Client: Which surface of the target does this nanobody cover? The target is the stress-response A/B barrel domain-containing protein from Amycolatopsis jiangsuensis.

Target sequence: MFRHVFLLTVQPSASPAEIERLITELRALPERISEIRRYEVVPDAGFQDGNAALMLIADFDSFGDYETYRDHPEHLGLIAECVKPISAGFSRLQFHLDDERPQLP

Starting nanobody: QVQLQESGGGLVQAGGSLRLSCAASAAIFSKYYMGWYRQAPGKERAAAAAAAPGGSTYAADSVKGRFTISRDNAKNTVYLQMNSLKPEDTAVYYCAAFDLYGPDEDYWGQGTQVTVSS

The predicted pose of the binder on its target:
Amino acid sequence: MFRHVFLLTVQPSASPAEIERLITELRALPERISEIRRYEVVPDAGFQDGNAALMLIADFDSFGDYETYRDHPEHLGLIAECVKPISAGFSRLQFHLDDERPQLP
Amino acid sequence: QVQLQESGGGLVQAGGSLRLSCAASAAIFSKYYMGWYRQAPGKERAAAAAAAPGGSTYAADSVKGRFTISRDNAKNTVYLQMNSLKPEDTAVYYCAAFDLYGPDEDYWGQGTQVTVSS
Repeated sequence: MFRHVFLLTVQPSASPAEIERLITELRALPERISEIRRYEVVPDAGFQDGNAALMLIADFDSFGDYETYRDHPEHLGLIAECVKPISAGFSRLQFHLDDERPQLP
Repeated sequence: QVQLQESGGGLVQAGGSLRLSCAASAAIFSKYYMGWYRQAPGKERAAAAAAAPGGSTYAADSVKGRFTISRDNAKNTVYLQMNSLKPEDTAVYYCAAFDLYGPDEDYWGQGTQVTVSS
């Protein structure tokens, strides 16, 4: 199992509606991309300045399945239309899961 | 330093075709996603098409079936083939090269005008 973790920081000019649209579209991707085994999108709680706007946790059977997701036409469209207009930066962390490790709900 | 050079814009009658070209440096072409964005008069810049290094492509619903993005990795060039052009396609078209998520590694061309007359 391959886990991909992603944090997105948004521009100060990003509206709450733009962020909500992005979260909604991200949460819809598992219906369109069969390689996704687990996909969680979590918005920031809003208590401190400087936090990322959202976190994404995605699980795949392999790095190859992640690459298929990464370059999938539905994902490309979402990046081009919803992420690029509001992105100020990101962090990405990726690792393999053992069969015996608890997985996040 | 990366520079994107657009070419192929111009005036065309409705129903006509144009091919836009964007040449990029070899240093980033194989790693970067390439895209075409357009800005119509009085509108915000919007995505028209994008292509992954591995060959996967995206086209916006408003141009799907009419516009095709392609990459020539040997020439470090991305193309936008525009068929069945409509007056609504009139815009400045911008080539972009980007690492998927962050704006700090985005590169933009200066834009090329496409005008579609009725």

Consultant: It covers a helical stretch from the target's Arg70 to Lys84 and the neighbouring strand around Phe90. Numbering is sequential along each chain, not by an antibody scheme. All structures here are models, and every binding effect is predicted from them, not measured.

Client: With the starting design as the incumbent, what happens when the binder changes tyrosine 33 to isoleucine and glycine 102 to aspartate?

Consultant: Predicted binding is essentially unchanged. Ile33 in CDR1 keeps touching the target's Leu76 but cannot make tyrosine's hydrogen bonds to Arg70 and Asp71. In CDR3, position 102 loses its backbone hydrogen bond to target Lys84. Small gains elsewhere may compensate. The incumbent stays.

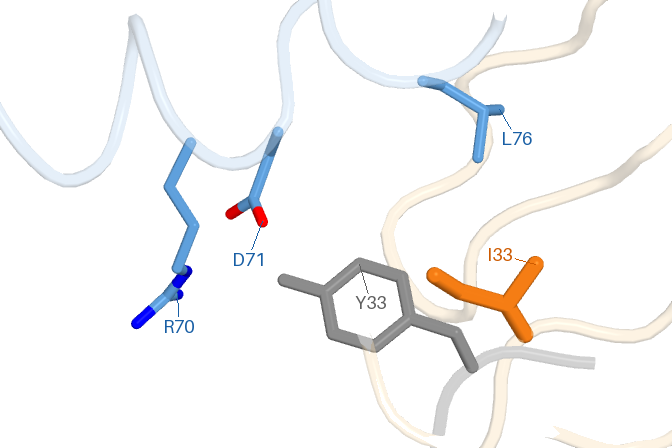
Tyrosine 33 to isoleucine beside target Arg70, Asp71 and Leu76, with the old side chain gray, the new orange and target residues blue. Dashes in these pictures mark polar contacts in a single prediction; the description keeps to bonds found in a majority of the models.

Client: And tyrosine 58 to isoleucine with glycine 102 to arginine?

Consultant: The modelled interaction gets weaker. Tyr58 in CDR2 lies against the target's Leu76, Gly77 and Glu81, hydrogen-bonding to that glutamate. Isoleucine gives up Glu81 and touches Pro73 instead, while Arg102 loses the bond to target Lys84. Either could be responsible, and neither is kept.

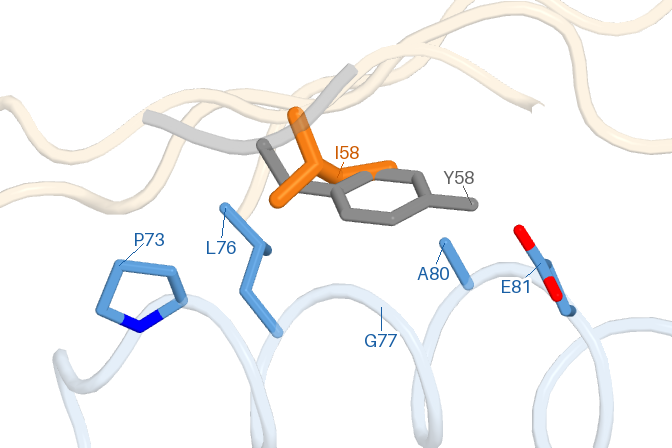
Tyrosine 58 to isoleucine, with target Pro73, Leu76, Gly77 and Glu81.

Client: What about tyrosine 58 to leucine with tyrosine 101 to asparagine?

Consultant: The predicted effect is strongly negative, and the pair is dropped. The binder has no reliable placement, so its new contacts are unknown. Tyr101 in CDR3 had rested against the target's Phe6, His75, Ile79 and Phe90, and removing both rings may cost too much packing.

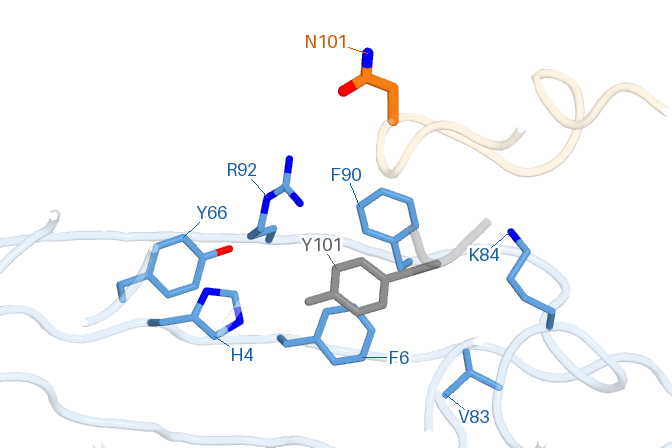
Tyrosine 101 to asparagine, overlaid on the incumbent's pose, near target Phe6, Lys84 and Phe90.

Client: Aspartate 99 to glutamate, with leucine 100 to valine?

Consultant: The predicted effect is neutral, so the incumbent holds. Glu99 keeps the hydrogen bond to the target's Lys84, which uses the binder's backbone rather than its side chain. The shorter Val100 only grazes target Arg70, where leucine made firmer contact.

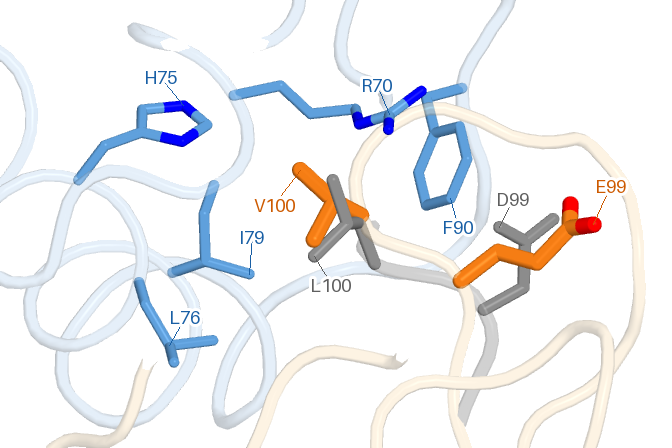
Leucine 100 to valine and aspartate 99 to glutamate, with target Arg70, Ile79 and Phe90.

Client: How about glycine 102 to glutamine with proline 103 to tyrosine?

Consultant: The modelled interaction hardly changes. Gln102 loses the bond to the target's Lys84, and Tyr103 meets Phe90 where proline met Ser87 and Ala88. Aromatic contact may offset the loss, but the incumbent remains.

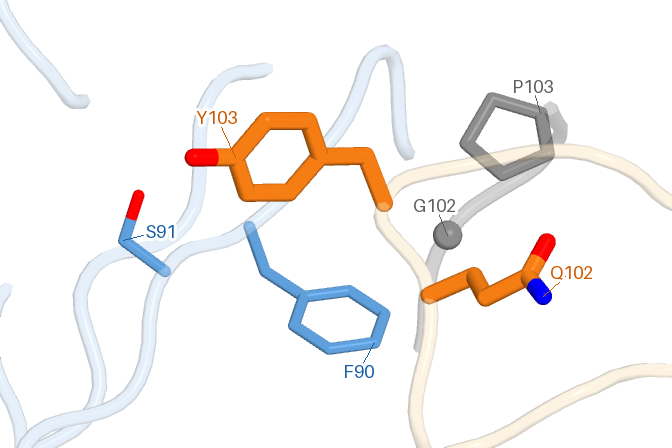
Proline 103 to tyrosine and glycine 102 to glutamine near target Phe90 and Ser91, with the old binder overlaid on the new pose.

Client: And alanine 52 to serine with tyrosine 58 to leucine?

Consultant: This variant is predicted to destabilize the complex severely and is discarded. Ala52 in CDR2 had touched the target's Asp71, but no dependable pose emerges for comparison. Leu58 recurring with a different partner casts suspicion on losing that ring.

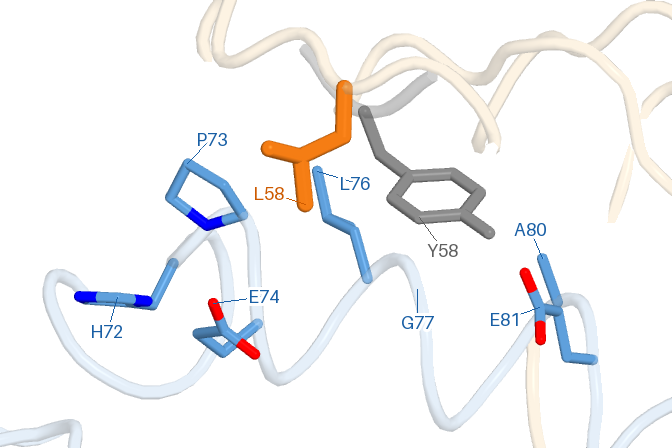
Tyrosine 58 to leucine, overlaid on the incumbent's pose, with target Leu76, Gly77 and Glu81.

Client: What about alanine 52 to threonine with serine 56 to arginine?

Consultant: Predicted binding stays level, as does the incumbent's standing. Thr52 still touches the target's Asp71. Arg56 trades serine's hydrogen bond to the Asp71 backbone for contact with Pro73, forming no salt bridge despite the nearby acid.

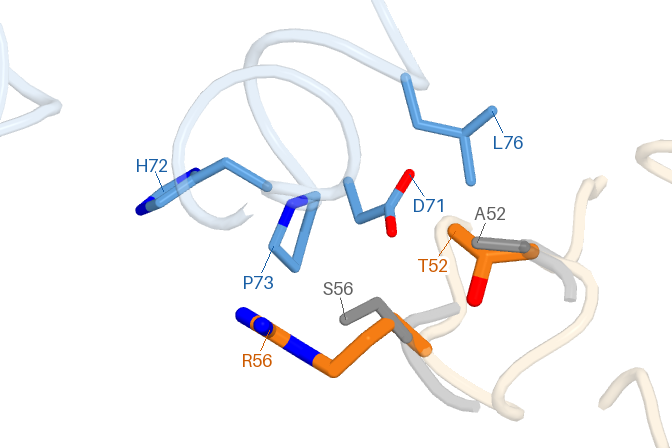
Serine 56 to arginine and alanine 52 to threonine, with target Asp71, Pro73 and Leu76.

Client: Tyrosine 33 to tryptophan, with tyrosine 101 to asparagine?

Consultant: The pair is predicted to diminish binding and is not kept. Trp33 touches the target's Leu76 and Ala80 but, lacking the hydroxyl, loses the bonds to Arg70 and Asp71. Asn101 gives up tyrosine's hydrophobic contacts and makes a backbone hydrogen bond to target Arg92.

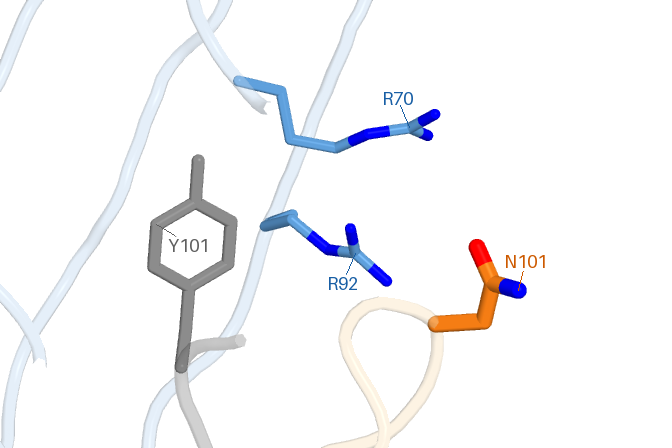
Tyrosine 101 to asparagine near target Arg70 and Arg92, with the old binder overlaid on the new pose.

Client: And alanine 52 to proline with tyrosine 58 to alanine?

Consultant: The modelled interaction gets much weaker, with no trustworthy pose, so the incumbent stays. Alanine probably cannot cover the target's Leu76 and Gly77 or reach Glu81 as tyrosine does. Proline may also distort CDR2.

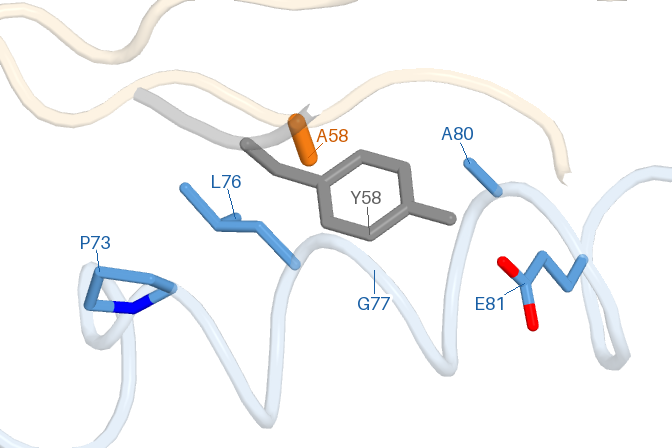
Tyrosine 58 to alanine, with target Leu76, Gly77, Ala80 and Glu81.

Client: How about tyrosine 101 to tryptophan with aspartate 106 to proline?

Consultant: The predicted effect is negative, and both edits are dropped. Trp101 merely brushes the target's Phe90, losing tyrosine's broader packing. Proline removes the charge behind the CDR3 salt bridge to target Lys84. Either loss could explain it.

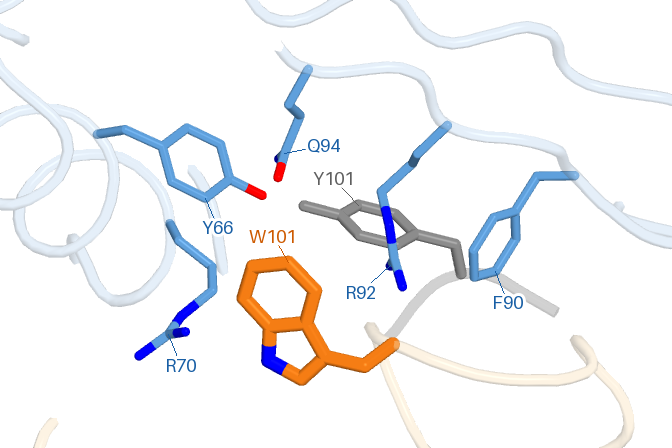
Tyrosine 101 to tryptophan near target Arg70, Phe90 and Arg92, with the old binder overlaid on the new pose.

Client: What about serine 56 to threonine with tyrosine 58 to tryptophan?

Consultant: These edits are predicted to stabilize the complex, making this the incumbent. Thr56 keeps the bond to the target's Asp71 backbone and adds contact with Pro73. Trp58 loses the hydrogen bond to Glu81 but extends its coverage to Ala80, suggesting that a broad ring suits this helix face. The binder's Tyr101 also shifts, now engaging target Arg70 and Arg92.

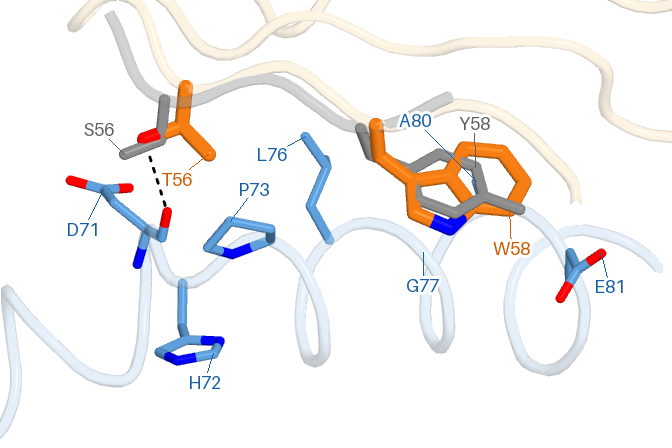
Tyrosine 58 to tryptophan and serine 56 to threonine, with target Asp71, Pro73, Leu76, Ala80 and Glu81.

Client: And phenylalanine 98 to tryptophan with tyrosine 101 to asparagine?

Consultant: The modelled interaction gets stronger, and both edits join the incumbent. In CDR3, Phe98 touched only the target's Lys84, whereas the larger Trp98 also reaches hydrophobic Ile79 and Ala80. Asn101 hydrogen-bonds to target Arg70 and keeps the backbone bond to Arg92. Asparagine appeared in weaker variants earlier, so its value probably depends on context.

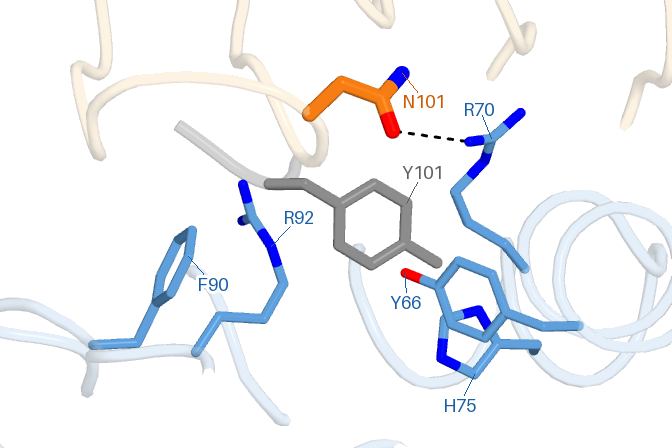
Tyrosine 101 to asparagine, with target Arg70, Phe90 and Arg92.

Client: Aspartate 99 to serine, with leucine 100 to tyrosine?

Consultant: No clear change in binding is predicted, so neither is kept. Position 99 goes from marginal contact to none that lasts. Tyr100 hydrogen-bonds to the target's Arg70 and Asp71, but the backbone bond to Arg92 disappears and the binder's Tyr33 loses its bond to Arg70. The exchanges may cancel.

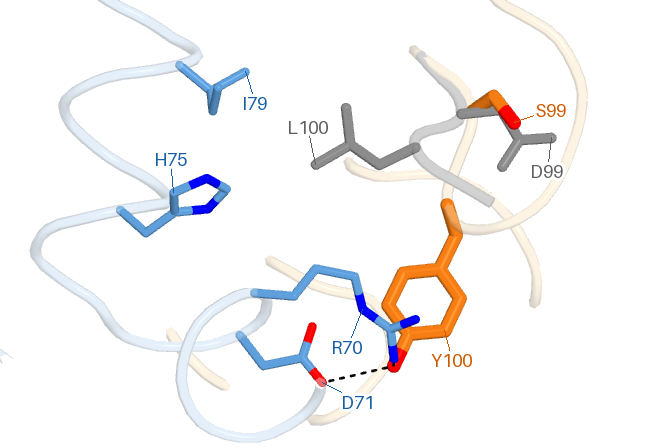
Leucine 100 to tyrosine and aspartate 99 to serine, with target Arg70 and Asp71.

Client: How about alanine 52 to threonine with aspartate 99 to serine?

Consultant: This variant is predicted to boost binding and becomes the incumbent. Thr52 sits against the target's Asp71 and Leu76, which alanine only skimmed, while position 99 stays marginal. Fuller packing is a plausible reason, though the binder's Thr56 and Asn101 lose hydrogen bonds, and each edit appeared earlier in a neutral pair.

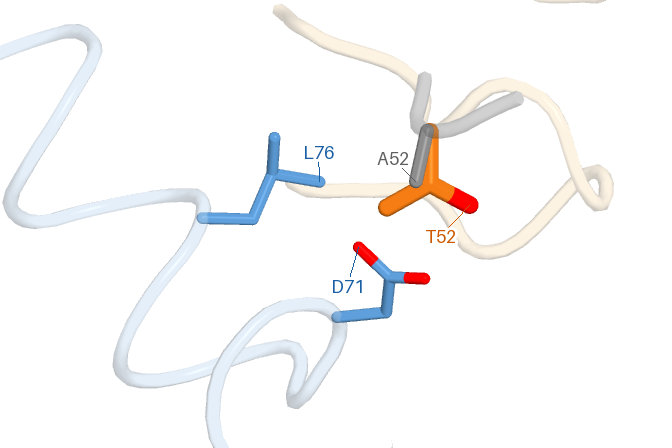
Alanine 52 to threonine, with target Asp71 and Leu76.

Client: And tyrosine 33 to histidine with asparagine 101 to tyrosine?

Consultant: The predicted effect is negative, leaving the incumbent in place. The shorter His33 loses the hydrogen bonds to the target's Arg70 and Asp71. Tyr101 touches Arg70 and bonds to Asp71, where asparagine had little contact, but apparently does not compensate.

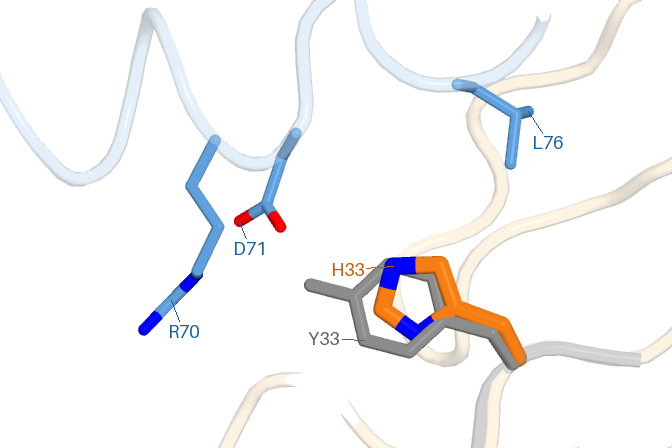
Tyrosine 33 to histidine, with target Arg70, Asp71 and Leu76.

Client: What about tyrosine 33 to lysine with asparagine 101 to threonine?

Consultant: The pair is predicted to destabilize the complex and is set aside. Lys33 loses those same hydrogen bonds, and its positive charge may sit poorly near the target's Arg70. Position 101 remains peripheral, and the binder's Thr52, Leu100 and Gly102 also lose contacts.

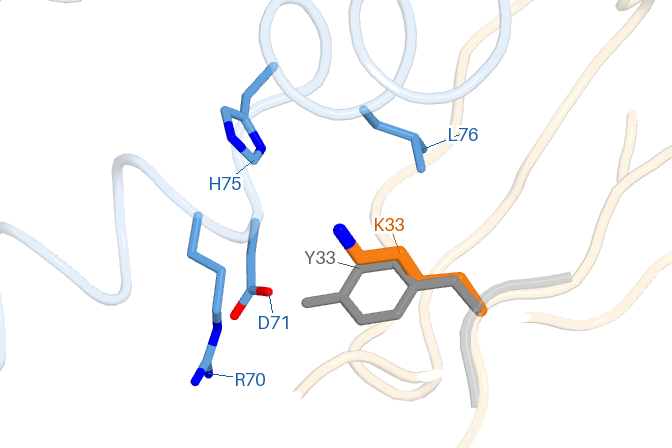
Tyrosine 33 to lysine, with target Arg70, Asp71, His75 and Leu76.

Client: Which design is best overall?

Consultant: The incumbent, carrying Thr52, Thr56, Trp58, Trp98, Ser99 and Asn101. It is predicted to bind far better than the start, with a confidently modelled interface.

Final sequence: QVQLQESGGGLVQAGGSLRLSCAASAAIFSKYYMGWYRQAPGKERAAAAAATPGGTTWAADSVKGRFTISRDNAKNTVYLQMNSLKPEDTAVYYCAAWSLNGPDEDYWGQGTQVTVSS

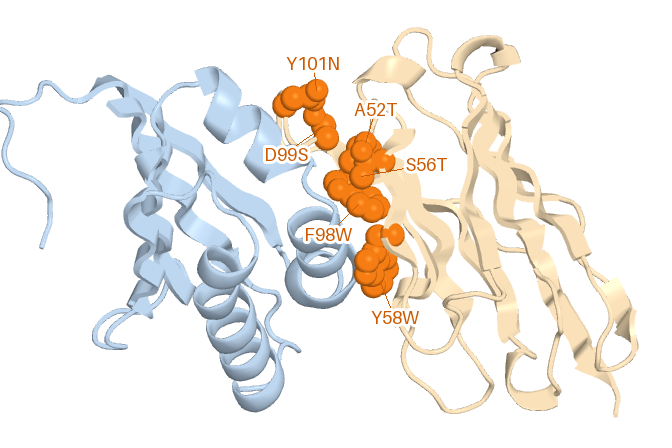
The final complex, with the target pale blue, the binder pale orange and changed side chains as orange spheres.

Client: So what does this target want from a binder?

Consultant: The predictions favor broad aromatic rings on its helical face: binder Trp58 over the target's Leu76, Gly77, Ala80 and Glu81, and binder Trp98 against Ile79, Ala80 and Lys84. Compact threonines at 52 and 56 fit beside target Asp71, Leu76 and Pro73. For polar partners, the models favor Tyr33 bonding to the target's Arg70 and Asp71, Asp106 pairing with Lys84, and the CDR3 backbone meeting Arg92, with Leu100 covering Ile79 and Phe90.

The predictions argue most against aliphatic side chains at 58. Replacing Tyr33 is neutral at best, and proline at 106 forfeits the salt bridge. Since every variant pairs edits, these single-position preferences remain inferences.